# Fitting a helical minibinder to a Roadblock/LAMTOR2 domain

How can a small helical protein cover a greasy surface while accommodating the polar groups around it? This site on a Roadblock/LAMTOR2 domain-containing protein poses that problem, with leucines and isoleucine on its helices beside strands and loops bearing phenylalanine, histidine and arginine.

Target sequence: MSPQTRSVENWTLQPLTDFVREASVRLVLVLTPSGQVLAQSGFSRAVDVMSAAALAAAIVATTGELARQLQQPPFAALSHQGPKHGFFLATFTSDRGTLAVLAVYDLDVSSLGLVQLFYEQLAADLKAASPKTTVPKQVLAADFERELTDSLNTLFGR

Starting binder, 64 residues: ESILEIFKEHFGDDEEMLEKFADALESGNPRMAALYFILAIFKSNGDEELAEAVEKLIEKLESQ

Backbone model:
């Protein structure tokens, strides 16, 4: 049975639940470039969600700036295998704008290939399910470094 | 296991870079933390030109 999936926006719930089960990922976030979490699964503590989201948003912004300075296309995905866990972070464009997916998986039960395969399905499903009518939402302009700093200060202030 | 410990394992045995990553997080500098993290990934993946570009950006920012 998949870990509990939590979603700020209900249209993300089923696609994320399917992804967690099919790709056998341990942790997943769906976030905006500003670090706003739309959905998450596998986290047991709120501070872990906040720290993962803050770092993921920083990586997306930093790799985007790097690609622009090198006059390369934006990075579609970034991945790496550590000794126990794999890291996967990718972005896609939706009618809501750019979204990012961070996935962490256990090397014993999953792989980059499996995660990448089902990420393509997840991104397609999220793209199809996202609201097409603009509704006023708290979509923060990217004061990205301040928001990340605030989140990390909260984490270390405990 | 905390998510920070999971991120830290991607630095392998590069203790100096791991310490810089951790120090950046503790001082509330997520941009620098992200730079050290992607540097570790690019070095490990053998992306030498990307790693060099990140190193130069870090040097520029730290000299400011």
């Amino acid at each position: 049975m998949s870990p509990q999936t939590r979603s700020v926006e209900n249209w993300t719930l089923q696609p994320l639940t399917d992804f967690v089960r099919e790709a056998s990922v341990r942790l997943v976030l769906v976030l905006t470039p500003s670090g706003q979490v739309l959905a998450q699964s596998g986290f047991s503590r709120a501070v872990d969600v906040m720290s993962a989201a803050a770092l993921a948003a920083a990586i997306v912004a930093t790799t985007g700036e790097l690609a622009r300075q090198l006059q390369q296309p934006p990075f579609a995905a970034l991945s790496h295998q550590g000794p126990k866990h794999g890291f996967f972070l990718a972005t896609f464009t939706s009618d809501r704008g750019t979204l990012a997916v961070l996935a962490v998986y256990d090397l014993d039960v999953s792989s980059l290939g499996l995660v990448q395969l089902f990420y393509e399905q997840l991104a397609a499903d999220l793209k199809a399910a996202s609201p097409k009518t603009t509704v006023p939402k708290q979509v923060l302009a990217a004061d990205f470094e301040r928001e990340l700093t605030d989140s990390l200060n909260t984490l270390f202030g405990r | 296991e905390s998510i920070l410990e999971i991120f830290k394992e991607h630095f392998g045995d590069d203790e100096e870079m791991l310490e810089k990553f951790a120090d950046a997080l503790e001082s509330g500098n997520p941009r620098m933390a992200a730079l050290y993290f992607i540097l570790a990934i690019f070095k490990s993946n053998g992306d030498e030109e990307l790693a060099e570009a990140v190193e130069k950006l870090i040097e520029k920012l730290e000299s400011q």

All structures and binding outcomes here are predicted by computation, not measured. Each round makes substitutions in the template, the best binder so far.

## Round 1: R to E at position 31, A to I at position 33

Problem: Do these substitutions tend to improve or spoil binding?

Solution: They are predicted to spoil it, so the template stays. On binder helix 3, positions 31 and 33 only graze target T62 and L55, respectively, before and after. Binder F21 loses contact with target L55, but neither substitution can be singled out.

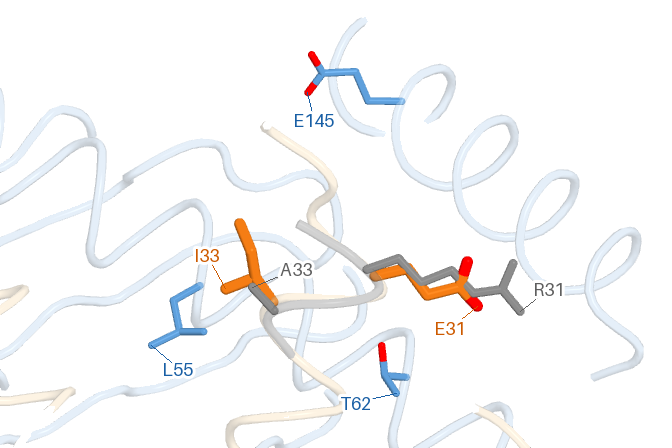
R to E at position 31 and A to I at position 33 near target L55 and T62, with old side chains gray, new ones orange and target residues blue. These views use one predicted model apiece and draw its polar contacts as dashes; the discussion ignores those that don't recur across predictions.

## Round 2: E to S at position 1, I to L at position 41

Problem: Does this pair cost us anything in binding?

Solution: No, it gains predicted binding and becomes the template. Binder S1 brushes target R26, whereas E1 had no stable contact. On helix 3, L41 keeps isoleucine's contacts with target L78, H80 and F87, while binder F42 reaches target F75. Leucine's different branching may fit better, though the credit is shared.

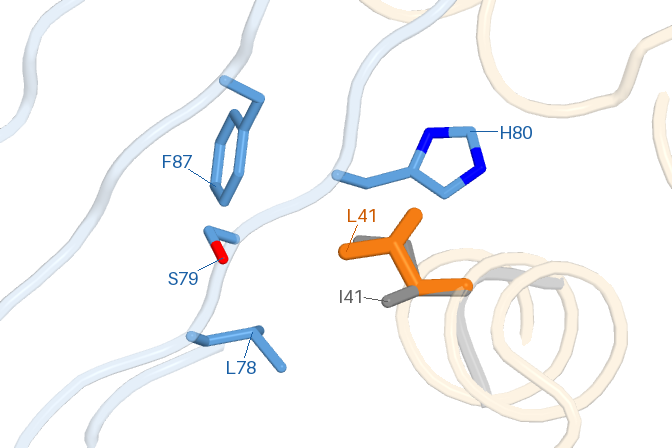
I to L at position 41, with target L78, H80 and F87.

## Round 3: A to V at position 34, A to L at position 53

Problem: Is enlarging these alanines bad news for binding?

Solution: Yes, the prediction is much worse, and both are dropped. Binder V34 adds target L55 to alanine's A58 and I59 contacts. On helix 4, L53 only skims target L66 and L70, where alanine rested against L70. The binder shifts, suggesting that the added bulk does not fit.

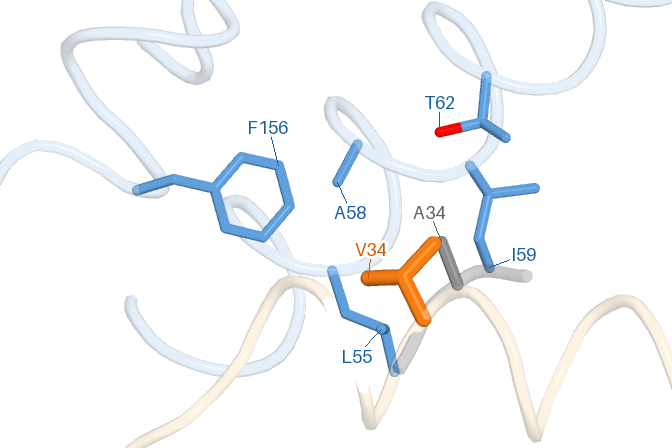
A to V at position 34, with target L55, A58 and I59.

## Round 4: V to T at position 54

Problem: Would this variant lose its grip on the target?

Solution: No, its predicted grip tightens, and T54 joins the template. Threonine resembles valine, with a hydroxyl replacing one methyl. This helix 4 position now has only faint contact with target L66, and binder F42 leaves target F75. These contacts do not explain the gain.

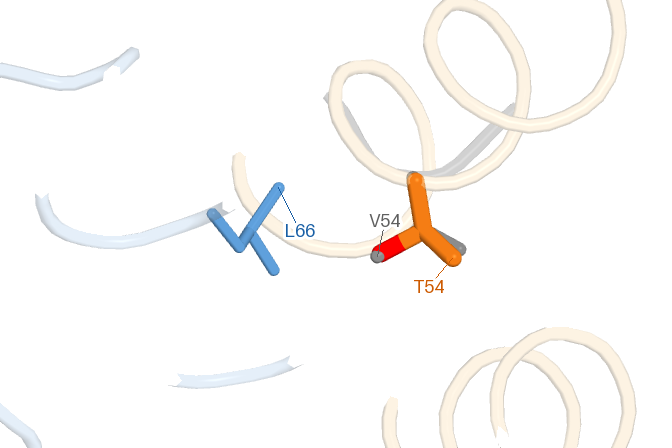
V to T at position 54, with target L66.

## Round 5: F to L at position 37, F to E at position 42

Problem: Does replacing these helix 3 rings improve or spoil binding?

Solution: It is expected to spoil it, and the template is unchanged. Binder F37 lay against target I59 and F87, which leucine scarcely reaches. F42 covered target L66 and L78, while glutamate only brushes L66. Both changes plausibly leave greasy surface poorly covered.

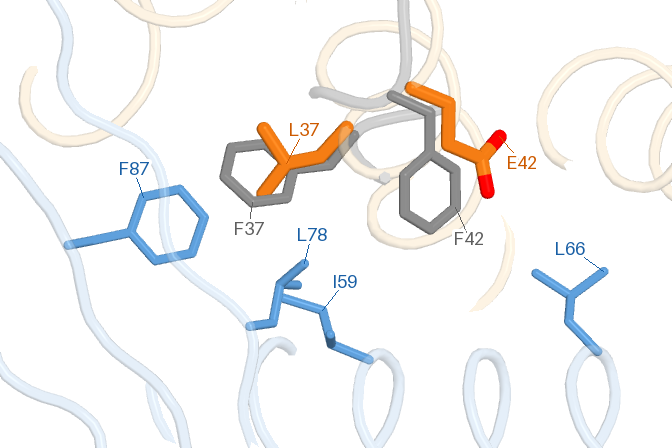
F to L at position 37 and F to E at position 42, with target I59, L66, L78 and F87.

## Round 6: F to Y at position 37, A to E at position 53

Problem: Do these substitutions cost any binding?

Solution: Yes, much predicted binding is lost, so neither is kept. Binder Y37 still meets target I59 and F87, and E53 still meets target L70, but binder L41 loses target L78. Placing a hydroxyl and a charge against nonpolar partners may cost hydration without repayment.

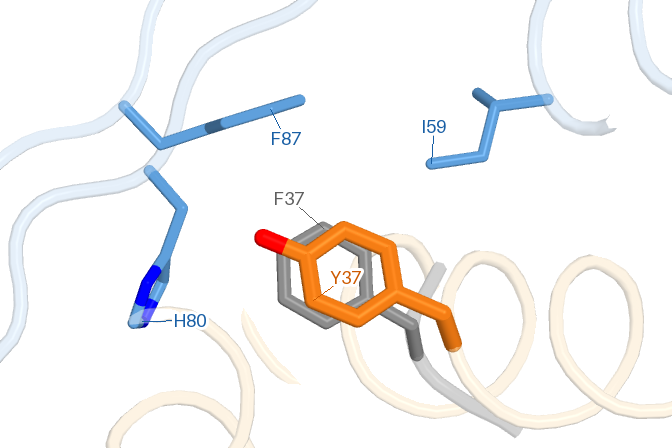
F to Y at position 37, with target I59, H80 and F87.

## Round 7: I to Q at position 38

Problem: Is glutamine here bad news for the binder?

Solution: Yes, predicted binding falls, and I38 stays. From helix 3, isoleucine packed against target I59 and T63. Glutamine hydrogen-bonds to target T62 and the T63 backbone but gives up I59, while binder F7 loses target L55 and F87. The new bonds apparently cannot replace hydrophobic packing.

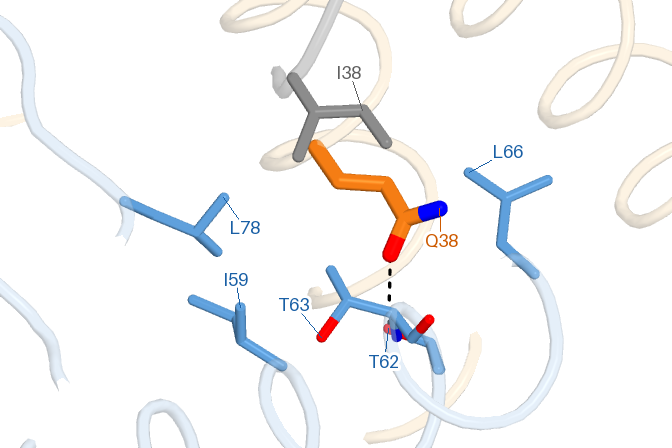
I to Q at position 38, with target I59, T62 and T63.

## Round 8: L to I at position 4

Problem: Would this substitution loosen the binder's grip?

Solution: No, the modelled grip stays about the same, and the template keeps L4. This helix 1 leucine has no lasting target contact. Isoleucine touches target S51, a small polar residue that probably offers little hydrophobic reward.

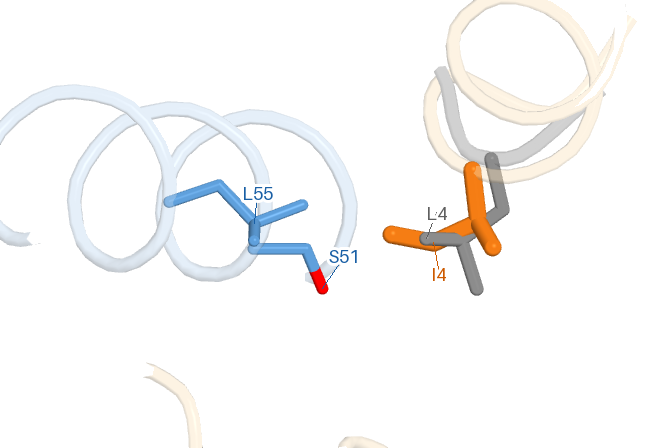
L to I at position 4, with target S51 and L55.

## Round 9: E to R at position 9, R to W at position 31

Problem: Does this combination tend to help or harm binding?

Solution: It is predicted to harm it greatly and is discarded. On helix 1, binder E9 hydrogen-bonded to the target's K84 and H85 backbone and H85 side chain. Arginine merely grazes target P83 and H85. Binder W31 gains packing against target A61 and T62, perhaps too little to offset those lost bonds.

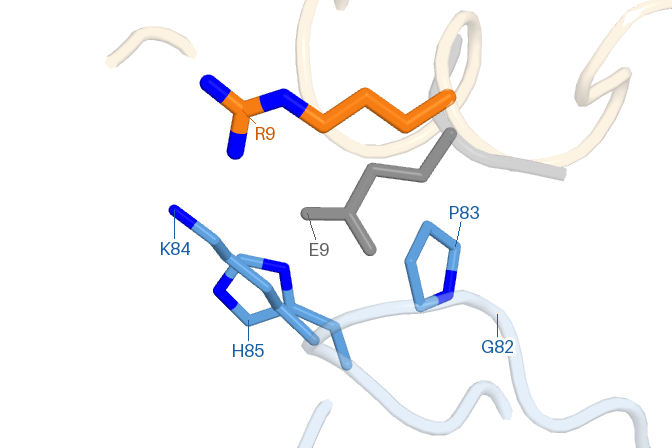
E to R at position 9, with target P83, K84 and H85.

## Round 10: I to F at position 3

Problem: Does a ring at this helix 1 position cost anything?

Solution: Yes, computed binding declines, so I3 remains. Phenylalanine keeps isoleucine's contacts with target F43, D48 and A52 and adds S51. The contacts give no clear reason for the decline, though a rigid ring may fit less comfortably.

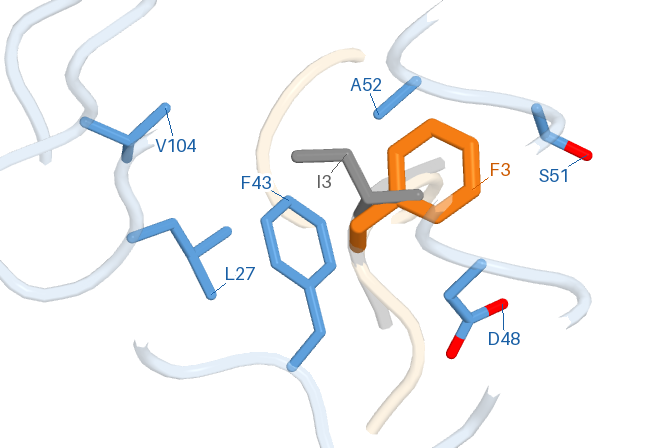
I to F at position 3, with target F43, D48, S51 and A52.

## Round 11: E to S at position 9, F to L at position 42

Problem: Are these smaller side chains bad news for binding?

Solution: Yes, the prediction worsens, and the template stands. Binder S9 touches target P83 but lacks glutamate's hydrogen bonds. L42 loses phenylalanine's hold on target L66 and L78. Both seem too short to do their predecessors' jobs.

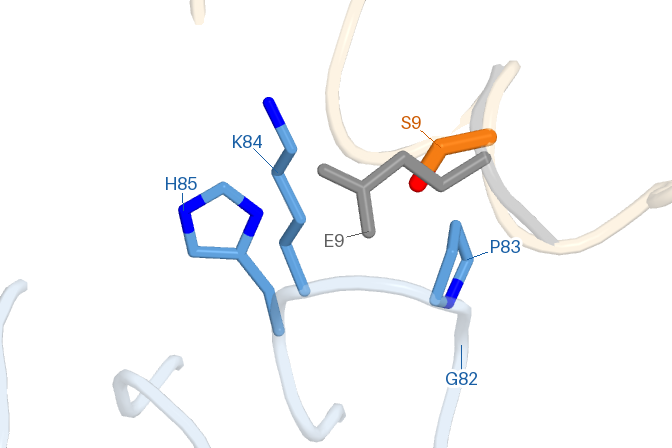
E to S at position 9, with target P83, K84 and H85.

## Round 12: H to L at position 10, A to L at position 34

Problem: Would the variant with both leucines lose grip?

Solution: Yes, its predicted grip loosens sharply, and it is set aside. On helix 1, binder H10 hydrogen-bonded to target H80 and touched Q81 and F87. L10 bonds to H80 through its own backbone and lies against target H80, H85, G86 and F87. Binder L34 keeps target A58 but loses I59. The binder shifts, as in round 3, hinting at crowding around position 34.

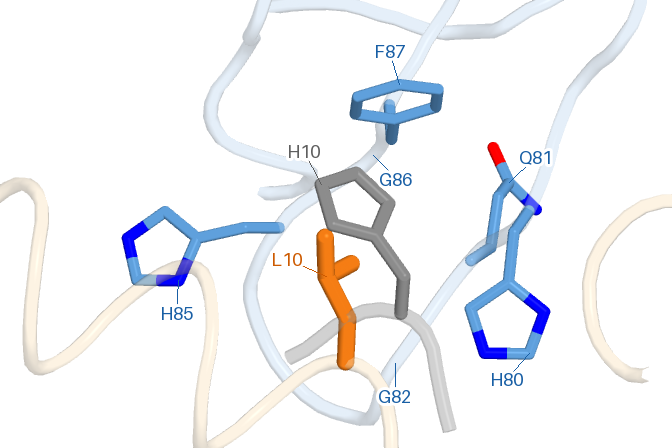
H to L at position 10, with target H80, H85 and F87, and the old binder overlaid on the new pose.

## Round 13: E to Q at position 9, F to Y at position 37

Problem: Do these close chemical relatives improve or spoil binding?

Solution: They spoil it badly in the prediction, and neither carries forward. Uncharged binder Q9 retains a hydrogen bond to the target's H85 backbone but loses those to K84 and the H85 ring. Y37 gains one to target H80, while binder L41 loses target F87. As in round 6, tyrosine may disturb L41's packing.

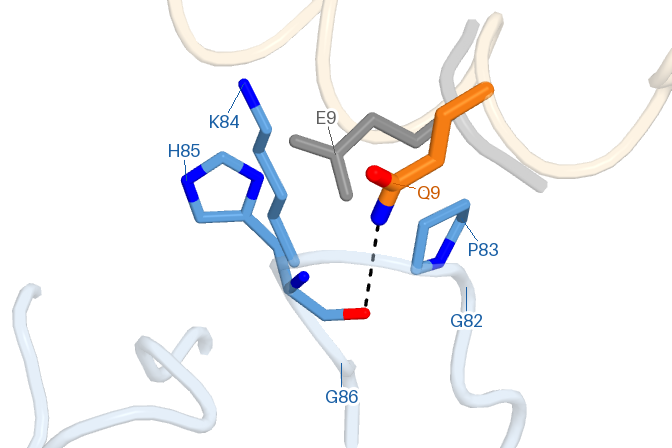
E to Q at position 9, with target P83, K84 and H85.

## Round 14: H to L at position 10, A to W at position 33

Problem: Do these hydrophobic substitutions cost any binding?

Solution: No, predicted binding improves, and both enter the template. Binder L10 again lies along target H80, H85, G86 and F87. W33 covers target S51 and L55, where alanine hardly reached L55. Binder I3 also picks up those target residues, and S1 hydrogen-bonds to target R26. Neither substitution is tested alone, but the contrast with round 12 suggests that position 33 has room for bulk that position 34 lacks.

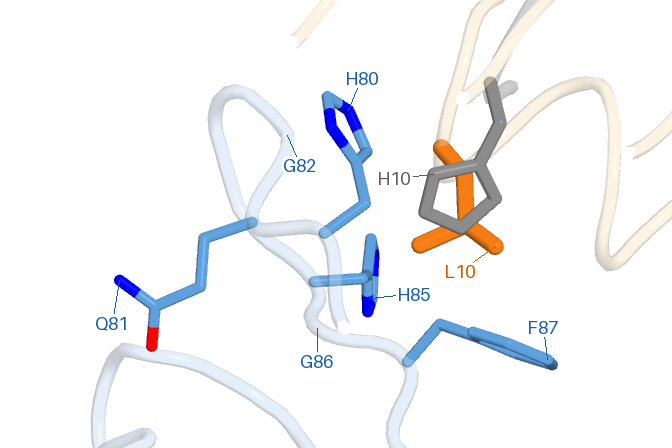
H to L at position 10, with target H80, H85, G86 and F87.

## Round 15: E to D at position 9, L to S at position 41

Problem: Is this pair bad news for the binder?

Solution: Yes, predicted binding drops steeply, leaving the template as it is. Binder E9 now forms a salt bridge with target R26, which the shorter aspartate trades for hydrogen bonds to target K84 and H85. Binder S41 bonds to the target's S79 backbone but loses F87. Lost charge pairing and lost packing may both contribute.

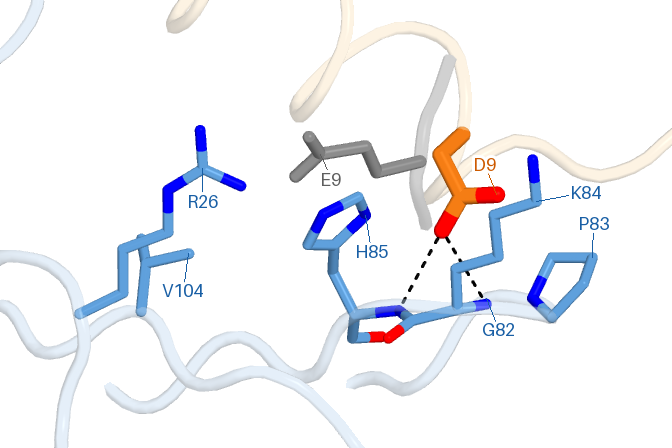
E to D at position 9, with target R26, K84 and H85.

## Round 16: I to T at position 3, E to D at position 9

Problem: Would these helix 1 substitutions loosen the grip?

Solution: Yes, the computed grip is far looser, and both are dropped. Binder T3 touches target D48 in place of isoleucine's S51, A52 and L55. D9 again misses the salt bridge to target R26, and binder S1 loses R26 too. The binder shifts, perhaps because helix 1 is less well anchored.

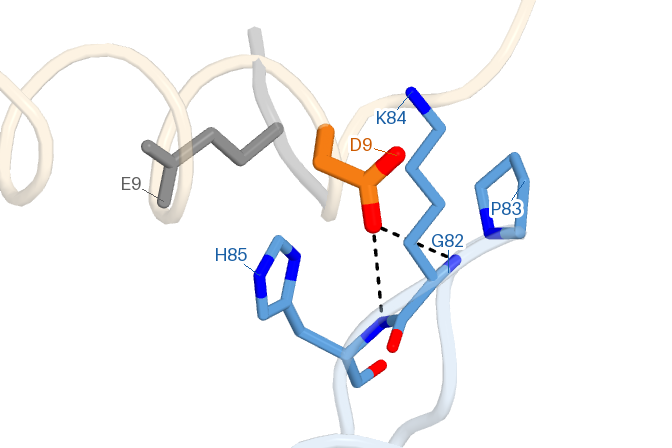
E to D at position 9, with target K84 and H85, and the old binder overlaid on the new pose.

## Round 17: S to L at position 2, L to P at position 41

Problem: Do these substitutions tend to strengthen or weaken binding?

Solution: They are predicted to weaken it greatly and are not kept. Near the binder's N-terminus, L2 reaches target F43 and D48, where serine only skimmed D48. P41 keeps leucine's contacts with target H80 and F87, but proline lacks the backbone NH that a helix needs. Distortion of helix 3 could explain why binder W33 loses target S51 and binder N45 loses its bond to target S79.

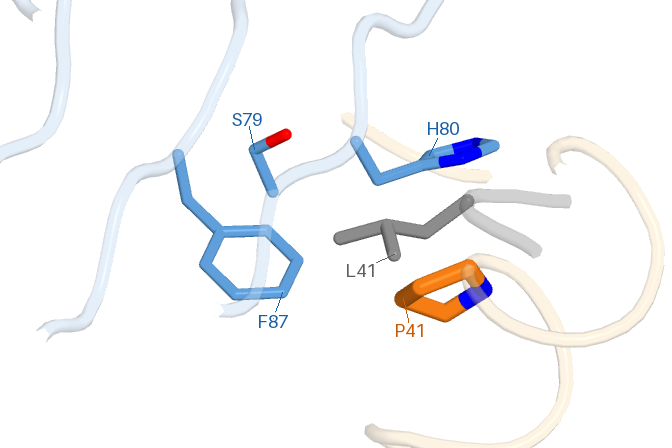
L to P at position 41, with target S79, H80 and F87.

## The resulting binder

The best design comes from round 14. It carries S1, L10, W33, L41 and T54, has a confidently modelled interface and is predicted to bind far better than the start.

Final sequence: SSILEIFKELFGDDEEMLEKFADALESGNPRMWALYFILALFKSNGDEELAEATEKLIEKLESQ

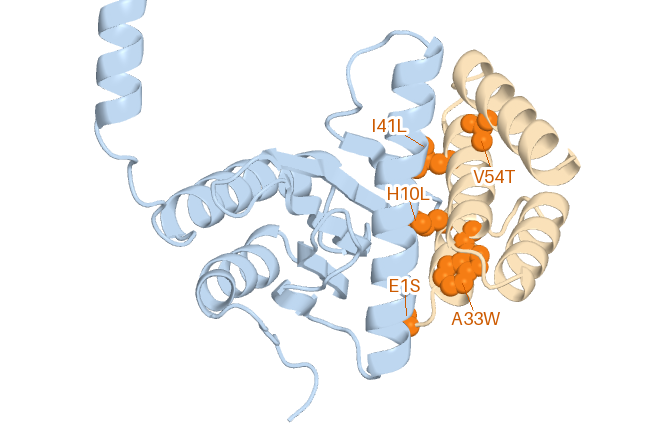
The final complex, with the target pale blue, the binder pale orange and side chains that differ from the start as orange spheres.

## What does this target want?

The predictions favor a hydrophobic face on binder helix 3: W33 over target S51 and L55, a small A34 against A58 and I59, F37 against L55, I59 and F87, and I38 against I59, T62 and T63. Binder L41 and F42 extend that face across target H80, F87 and L78. On helix 4, a small A53 meets target L70, while threonine is preferred to valine at position 54 for unclear reasons.

On helix 1, they favor an aliphatic I3 against target A52 and L55, L10 along target H80 and F87, and glutamate at position 9, with the charge and length to reach target R26. Binder S1 and N45 add polar contacts with target R26 and S79, respectively.

Since most substitutions come in pairs, the warnings are partly inferred. The predictions discourage bulk at binder positions 34 and 53, polar groups at 37 and 38, smaller side chains at 42, replacement of E9, and serine or proline at 41. An extra contact or hydrogen bond does not by itself bring better predicted binding.